Shaping a nanobody against an RTX toxin-activating acyltransferase

The target is a lysine acyltransferase from Pseudomonadota, a type of enzyme that activates RTX toxins by attaching fatty acyl groups. The site combines a β-strand with neighboring helices and loops, and the binder is a 122-residue nanobody.

Target sequence: MSDIDLYAGIGYALELLARSDYHRAFPASPYIAVEILPPLNRGQFRFYLADDHVPQGMVTWAWLDGAVEEEILQTCRALHAHEWNCGPCLFINDFIAPHGNSRAVIHDLKSCGFLTERVSGIRRHRDGSLRCVKNSRVRLGQPPGSRQSSKTMR

Starting nanobody: QVQLVESGGGLVQAGGSLRLSCAASGRTSTILEMGWFRQAPGKERDIVAAISMNRDAIYYADSVKGRFTISRDNAKNTVYLQMNSLKPEDTAVYYCNAILPGIVSLSNPDSWGQGTQVTVSS

A model of the two together, with the target as the first chain:
């Protein structure tokens, strides 16, 4: 058995998608097939559980080729299945923390999550619109008392 | 699940050097990043240095730049912290951590070692 029960992961994702202002508007089945299963199958995810094992948040990511990253930044298209691990560029695809714990998840991402000098991702808005953003100088693991804005990844 | 074992701490005179080691075992192929943090008495745990396990990305806290060097040996699943020009303010318990994908506790999402004491005497 893999270390992650795929069906348990889909269940966590469904709970979080249903509670997310942005994600709840989408049909769950197509979203899971396109946006959730590929990173889950590749181990490119984190689910954050409370002490009672209720999912509080999740993050999914891809490692993009430079040309793919450029295309995504221009078009905001969804990733094809083969693109989730095709290069060295970190791309945060989903960040979901609907129970008001987004700062704890962002703290994990900023403190110890990834070491890269650049990151891109999708900024999702409550009205269903989205914008792809790129930060070419990202410092993760910052000293205490330092902060990066977490809202660029919402 | 990953187990982390720190070693190499001890007592050293100011200006001296120590080399810390953190050996990882278990599901080490999924580790994304390893790093060193330290906690002095009565203070919060602070990041010292971190290194990506798959990429050439390294971070140092400003207080240790130029004095400390983090490195990795992927064949041994081990990360090292070479500490030179040590000062009394470097006295702390040093913890290794590892970042893994998967299911984590929101309150403690990382894997940590038990720590190794570094004491720098004046």
């Amino acid at each position: 058995m893999s270390d992650i029960d795929l069906y348990a992961g889909i269940g966590y994702a469904l709970e979080l998608l249903a509670r997310s202002d942005y994600h709840r508007a989408f049909p769950a089945s197509p979203y899971i097939a396109v946006e959730i299963l590929p990173p889950l199958n590749r181990g490119q995810f984190r689910f954050y559980l409370a002490d009672d094992h209720v999912p509080q948040g999740m993050v999914t990511w891809a490692w993009l080729d430079g040309a793919v990253e450029e295309e995504i930044l221009q078009t905001c298209r969804a990733l094809h299945a083969h693109e989730w691990n095709c290069g060295p560029c970190l791309f945060i695809n989903d960040f979901i923390a609907p129970h008001g714990n987004s700062r704890a998840v962002i703290h994990d991402l900023k403190s110890c999550g990834f070491l890269t000098e650049r990151v891109s991702g999708i900024r999702r808005h409550r009205d269903g619109s989205l914008r792809c953003v790129k930060n070419s100088r990202v410092r993760l693991g910052q000293p205490p008392g330092s902060r990066q804005s977490s809202k660029t990844m919402r | 699940q990953v187990q982390l074992v720190e070693s190499g701490g001890g007592l050293v005179q100011a200006g001296g050097s120590l080399r810390l080691s953190c050996a990882a075992s278990g599901r080490t192929s999924t580790i994304l990043e390893m790093g060193w943090f330290r906690q002095a008495p009565g203070k919060e745990r602070d990041i010292v240095a971190a290194i990506s396990m798959n990429r050439d990305a390294i971070y140092y806290a400003d207080s240790v730049k130029g004095r400390f060097t983090i490195s990795r040996d992927n064949a041994k699943n081990t990360v090292y912290l070479q500490m030179n020009s040590l000062k009394p303010e470097d006295t702390a318990v040093y913890y290794c951590n590892a970042i893994l994908p998967g299911i984590v506790s929101l309150s403690n999402p990382d894997s940590w070692g038990q720590g190794t004491q570094v004491t720098v005497s004046s």

Both chains are numbered sequentially, without an antibody numbering scheme. All structures and binding effects here, however believable, are computed and not measured.

At the start, the nanobody's CDR3 pairs backbone to backbone with target F45, F47 and L49, while CDR1 and CDR2 reach target D3, W61, W63 and L115. Each mutant carries one replacement in the parent sequence, meaning the best design so far, and is compared with it.

What does D110N do in CDR3? It is predicted to be advantageous. The aspartate forms a salt bridge with target R46 but also sits near the negative charge of target D108. Asparagine still hydrogen-bonds to R46, and removing the repulsion probably outweighs losing the salt bridge. N110 joins the parent sequence.

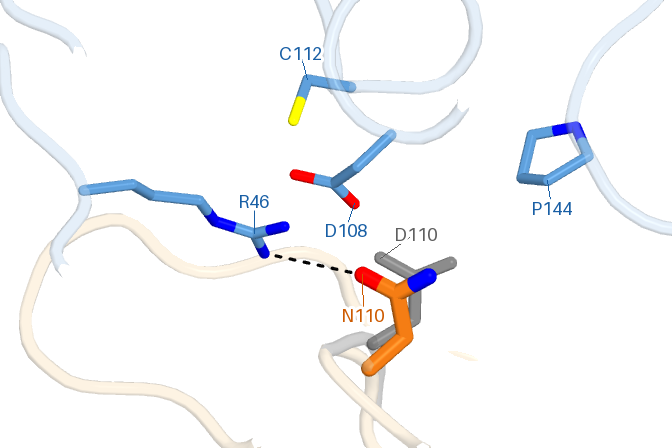
D110N near target R46, D108 and C112, with the old side chain gray, the new one orange and target residues blue. The close-ups each come from a single predicted structure, whose polar contacts are dashed; only those that persist from model to model count as bonds in the text.

How does A57Y fare in CDR2? The prediction is that it is damaging. Both side chains rest against target L115, but the nanobody shifts and its E33 loses contact with target G113. The ring may be too bulky for the original fit.

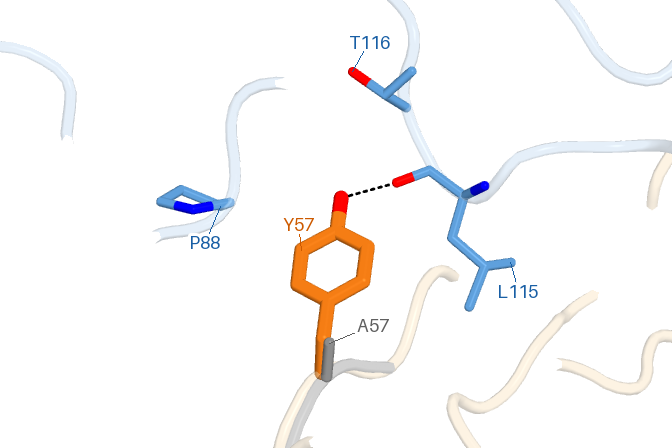
A57Y near target P88, L115 and T116, with the old binder laid onto the new pose.

What about I103M, in the paired stretch of CDR3? This replacement is predicted to be damaging. Methionine keeps isoleucine's contacts with target Y12, F47 and L49 and also reaches D5 and A8, but binder R55 loses a hydrogen bond to the backbone of target G87. The stiffer, branched isoleucine may suit a strand better, despite touching less.

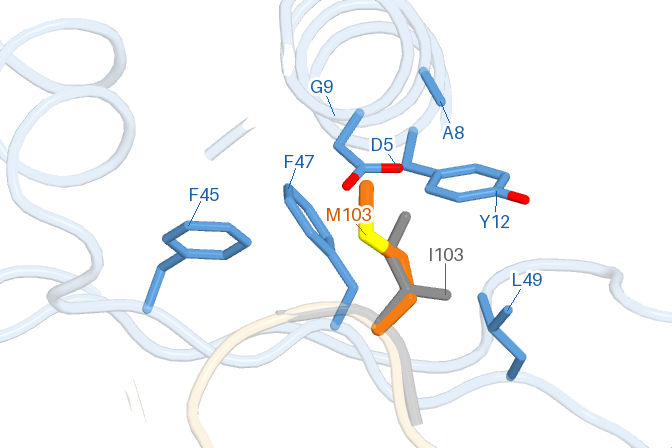
I103M among target D5, A8, Y12, F47 and L49.

What happens with Y59T in CDR2? A damaging effect is predicted. Tyrosine has no consistent contact with the target, whereas threonine touches target L115 in a shifted pose. The new contact does not explain the loss, though the shift might.

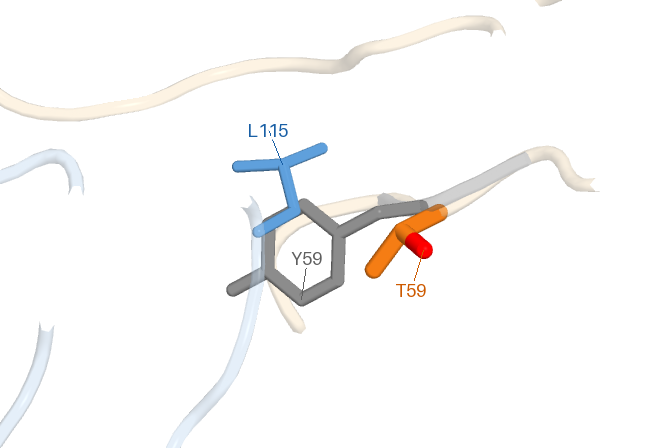
Y59T beside target L115, with the old binder laid onto the new pose.

How does CDR3 respond to L100I? The swap is predicted to be damaging. Either residue hydrogen-bonds to target R46 through its backbone, while the bond from binder R55 to target G87 disappears. Branching closer to the backbone may subtly alter the loop.

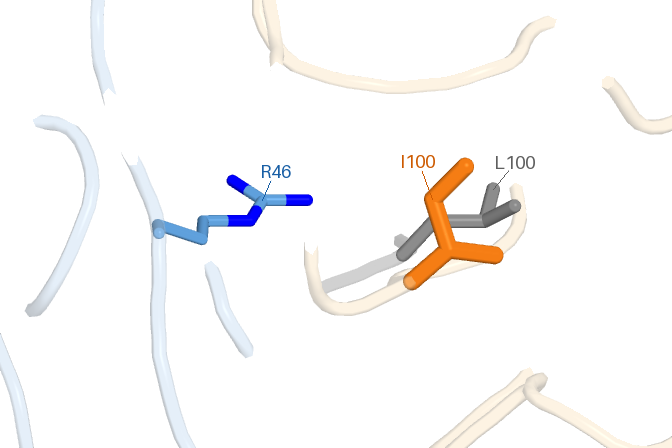
L100I beside target R46.

What follows from R55I in CDR2? It is predicted to be severely damaging. Arginine lies against target W63 and hydrogen-bonds to the backbone of G87. With isoleucine, which is shorter and has no side-chain donor, no reliable binding arrangement emerges. This suggests that the arginine helps anchor CDR2.

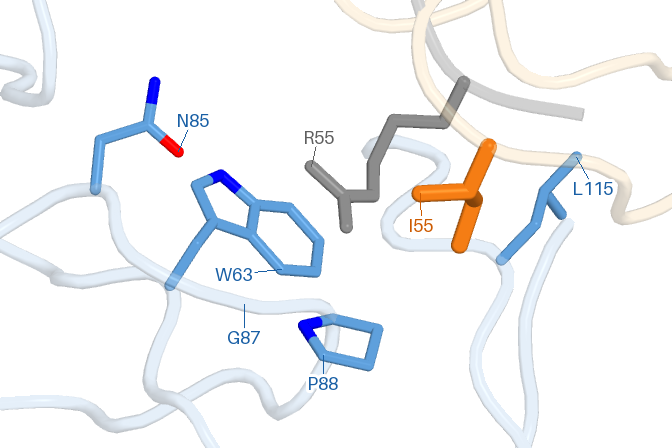
R55I near target W63, N85 and G87.

And G102R, in CDR3? This mutant is predicted to be highly damaging. The glycine backbone hydrogen-bonds to the backbones of target F45 and F47, and with arginine the complex can no longer be modelled with confidence. Such a close approach probably leaves little room for a long side chain.

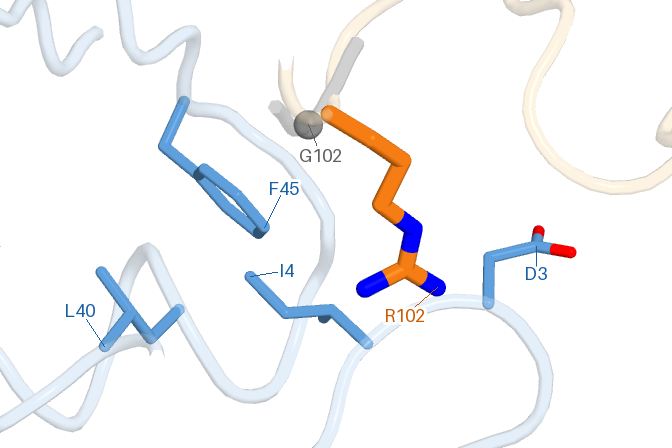
G102R near target D3, I4, L40 and F45.

What does L100D bring to CDR3? It is predicted to be damaging. The backbone bond to target R46 persists, but aspartate forms no salt bridge with it, and small contact changes nearby offer no clear explanation. Since isoleucine also falls short, leucine's particular shape may help support the loop.

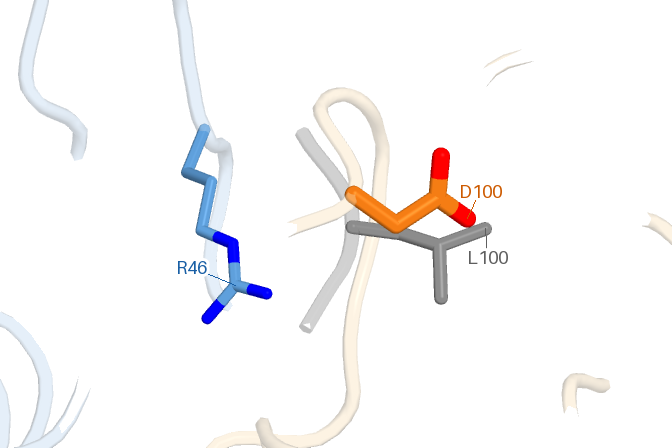
L100D beside target R46.

How does P109T play out in CDR3? The predicted effect is damaging. Threonine keeps proline's backbone bond to target R46 and its contact with D108, adding a hydrogen bond to D108 and a contact with Y48. However, binder V104 no longer rests on R46. Proline's rigidity may be worth more than the additions.

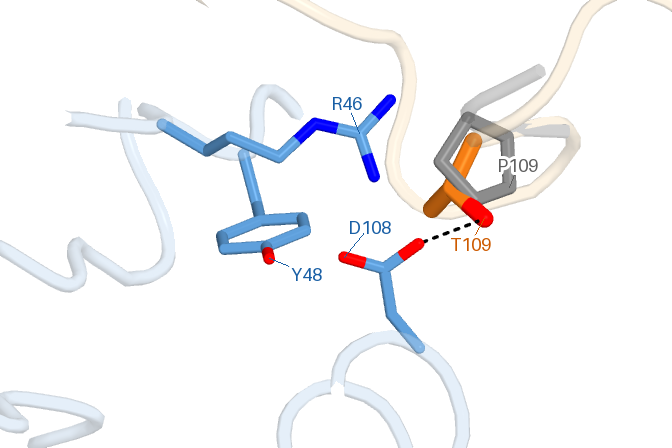
P109T near target R46, Y48 and D108.

What is the effect of V104Y in CDR3? It is predicted to be very damaging. Valine sits against target R46 and Y48 while its backbone pairs with F47 and L49. The tyrosine mutant has no dependable modelled complex, perhaps because the ring crowds those side chains and pries the strands apart.

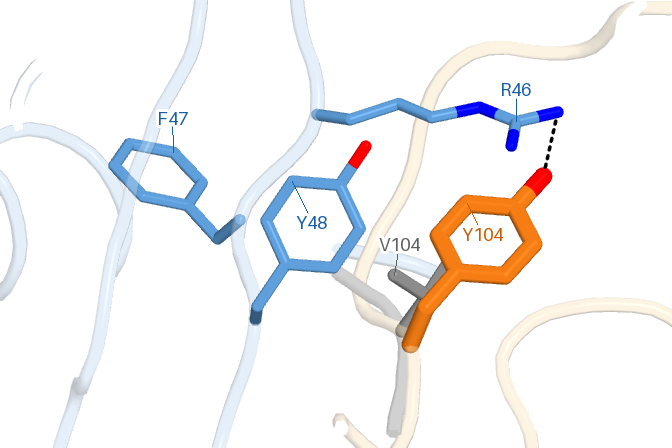
V104Y against target R46, F47 and Y48.

What about S52D in CDR2? This one is predicted to be tolerated, with essentially no change. Serine only grazes target G113 and L115, and aspartate sits more firmly on L115 without finding a charged partner. The parent sequence keeps its serine.

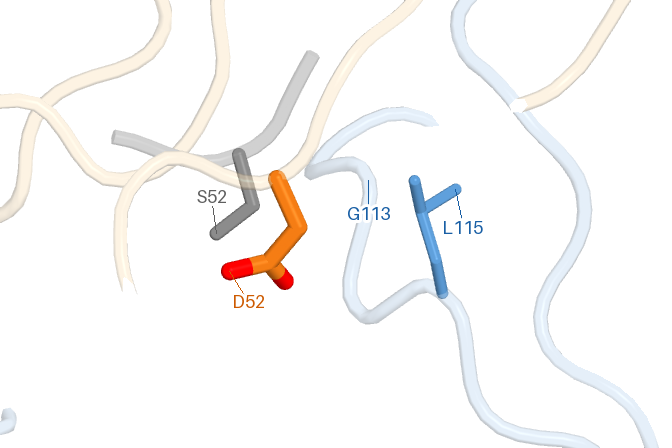
S52D near target G113 and L115.

How does its neighbor I51V fare? It too is predicted to be tolerated. Both side chains merely brush target L115, so trimming a methyl group probably matters little. New contacts elsewhere, with target L140 and G141, bring no clear benefit, and I51 stays.

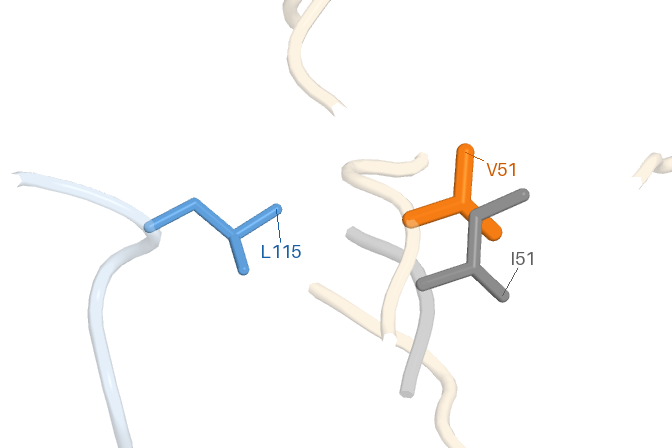
I51V near target L115.

What happens with I99F, at the base of CDR3? It is predicted to be strongly advantageous. Isoleucine touches target C112, whereas phenylalanine spans R46, C112 and G113. Binder E33 also gains a hydrogen bond to the backbone of target L115, and P109 now meets target Y48. The broad ring likely fills space between the target's strand and the end of its helix. F99 is carried forward alongside N110.

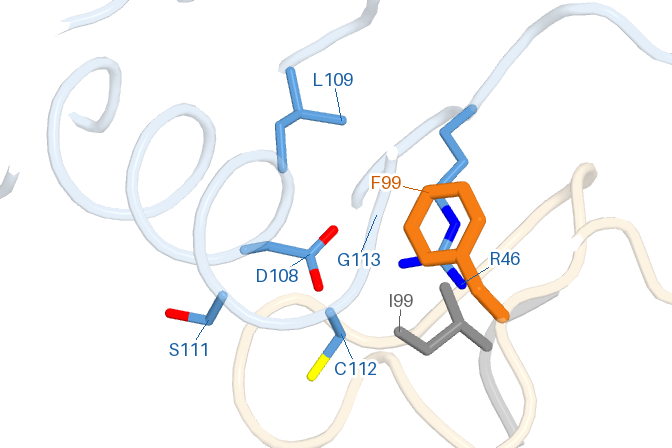
I99F near target R46, C112 and G113.

What does N54R do in CDR2? An advantageous effect is predicted. Asparagine makes no lasting contact, but arginine lies on target W63 and hydrogen-bonds to N85 and the backbone of G87. Its length and charged tip seem well matched to an aromatic ring flanked by acceptors, and it takes over the W63 contact from binder R55. R54 enters the parent sequence.

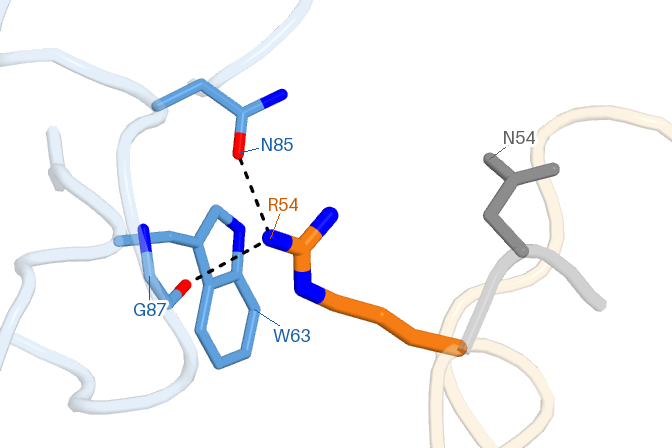
N54R near target W63, N85 and G87.

How does F99Q turn out in CDR3? It is predicted to be damaging. In this parent sequence, phenylalanine contacts target R46, C112, G113 and F114. Glutamine retains C112 and G113 and hydrogen-bonds to R46, but loses F114. As with the earlier isoleucine, the smaller side chain probably covers this patch less well than the ring.

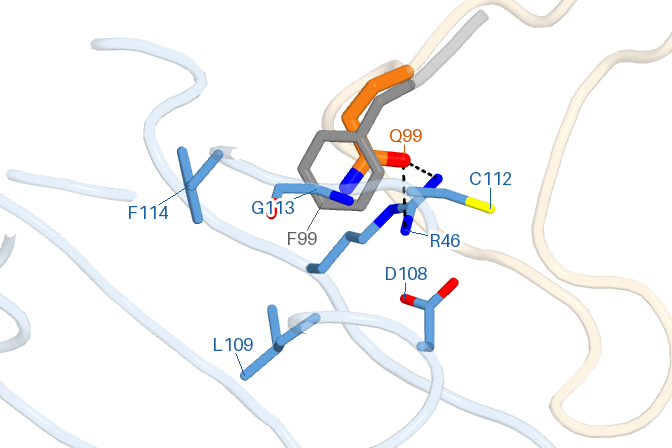
F99Q near target R46, C112, G113 and F114.

The best design overall combines D110N, I99F and N54R. It has a confidently modelled interface and is predicted to bind far better than the start.

Final nanobody: QVQLVESGGGLVQAGGSLRLSCAASGRTSTILEMGWFRQAPGKERDIVAAISMRRDAIYYADSVKGRFTISRDNAKNTVYLQMNSLKPEDTAVYYCNAFLPGIVSLSNPNSWGQGTQVTVSS

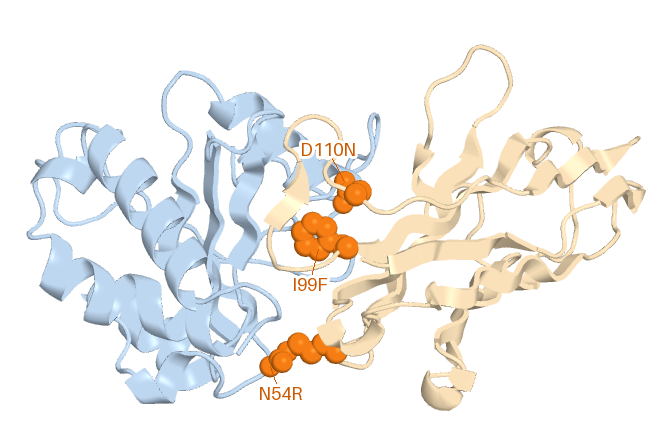
The final complex, with the target pale blue, the binder pale orange and side chains that differ from the start as orange spheres.

The predictions favor a binder whose CDR3 pairs with the target strand from F45 to L49. That means glycine at binder position 102, compact branched side chains at 103 and 104, and leucine at 100 and proline at 109 on either side. Binder L106, never varied here, extends the pairing and contacts target Y48, Q56, N101 and A104. Position 99 does best with an aromatic ring over target R46 and C112 to F114, and position 110 with a neutral amide that can hydrogen-bond to both R46 and D108.

In CDR2, the models favor arginine at 54, facing target W63, N85 and G87, and at 55, which ends up in a salt bridge with target E117. Positions 51 and 52 allow the modest changes tried. The things to avoid are bulk at 57, 102 or 104, negative charge beside target D108, and trading R55 for a short hydrophobic residue. Extra contacts alone are a poor guide, since methionine at 103 and threonine at 59 or 109 all add some and are still predicted to bind less well.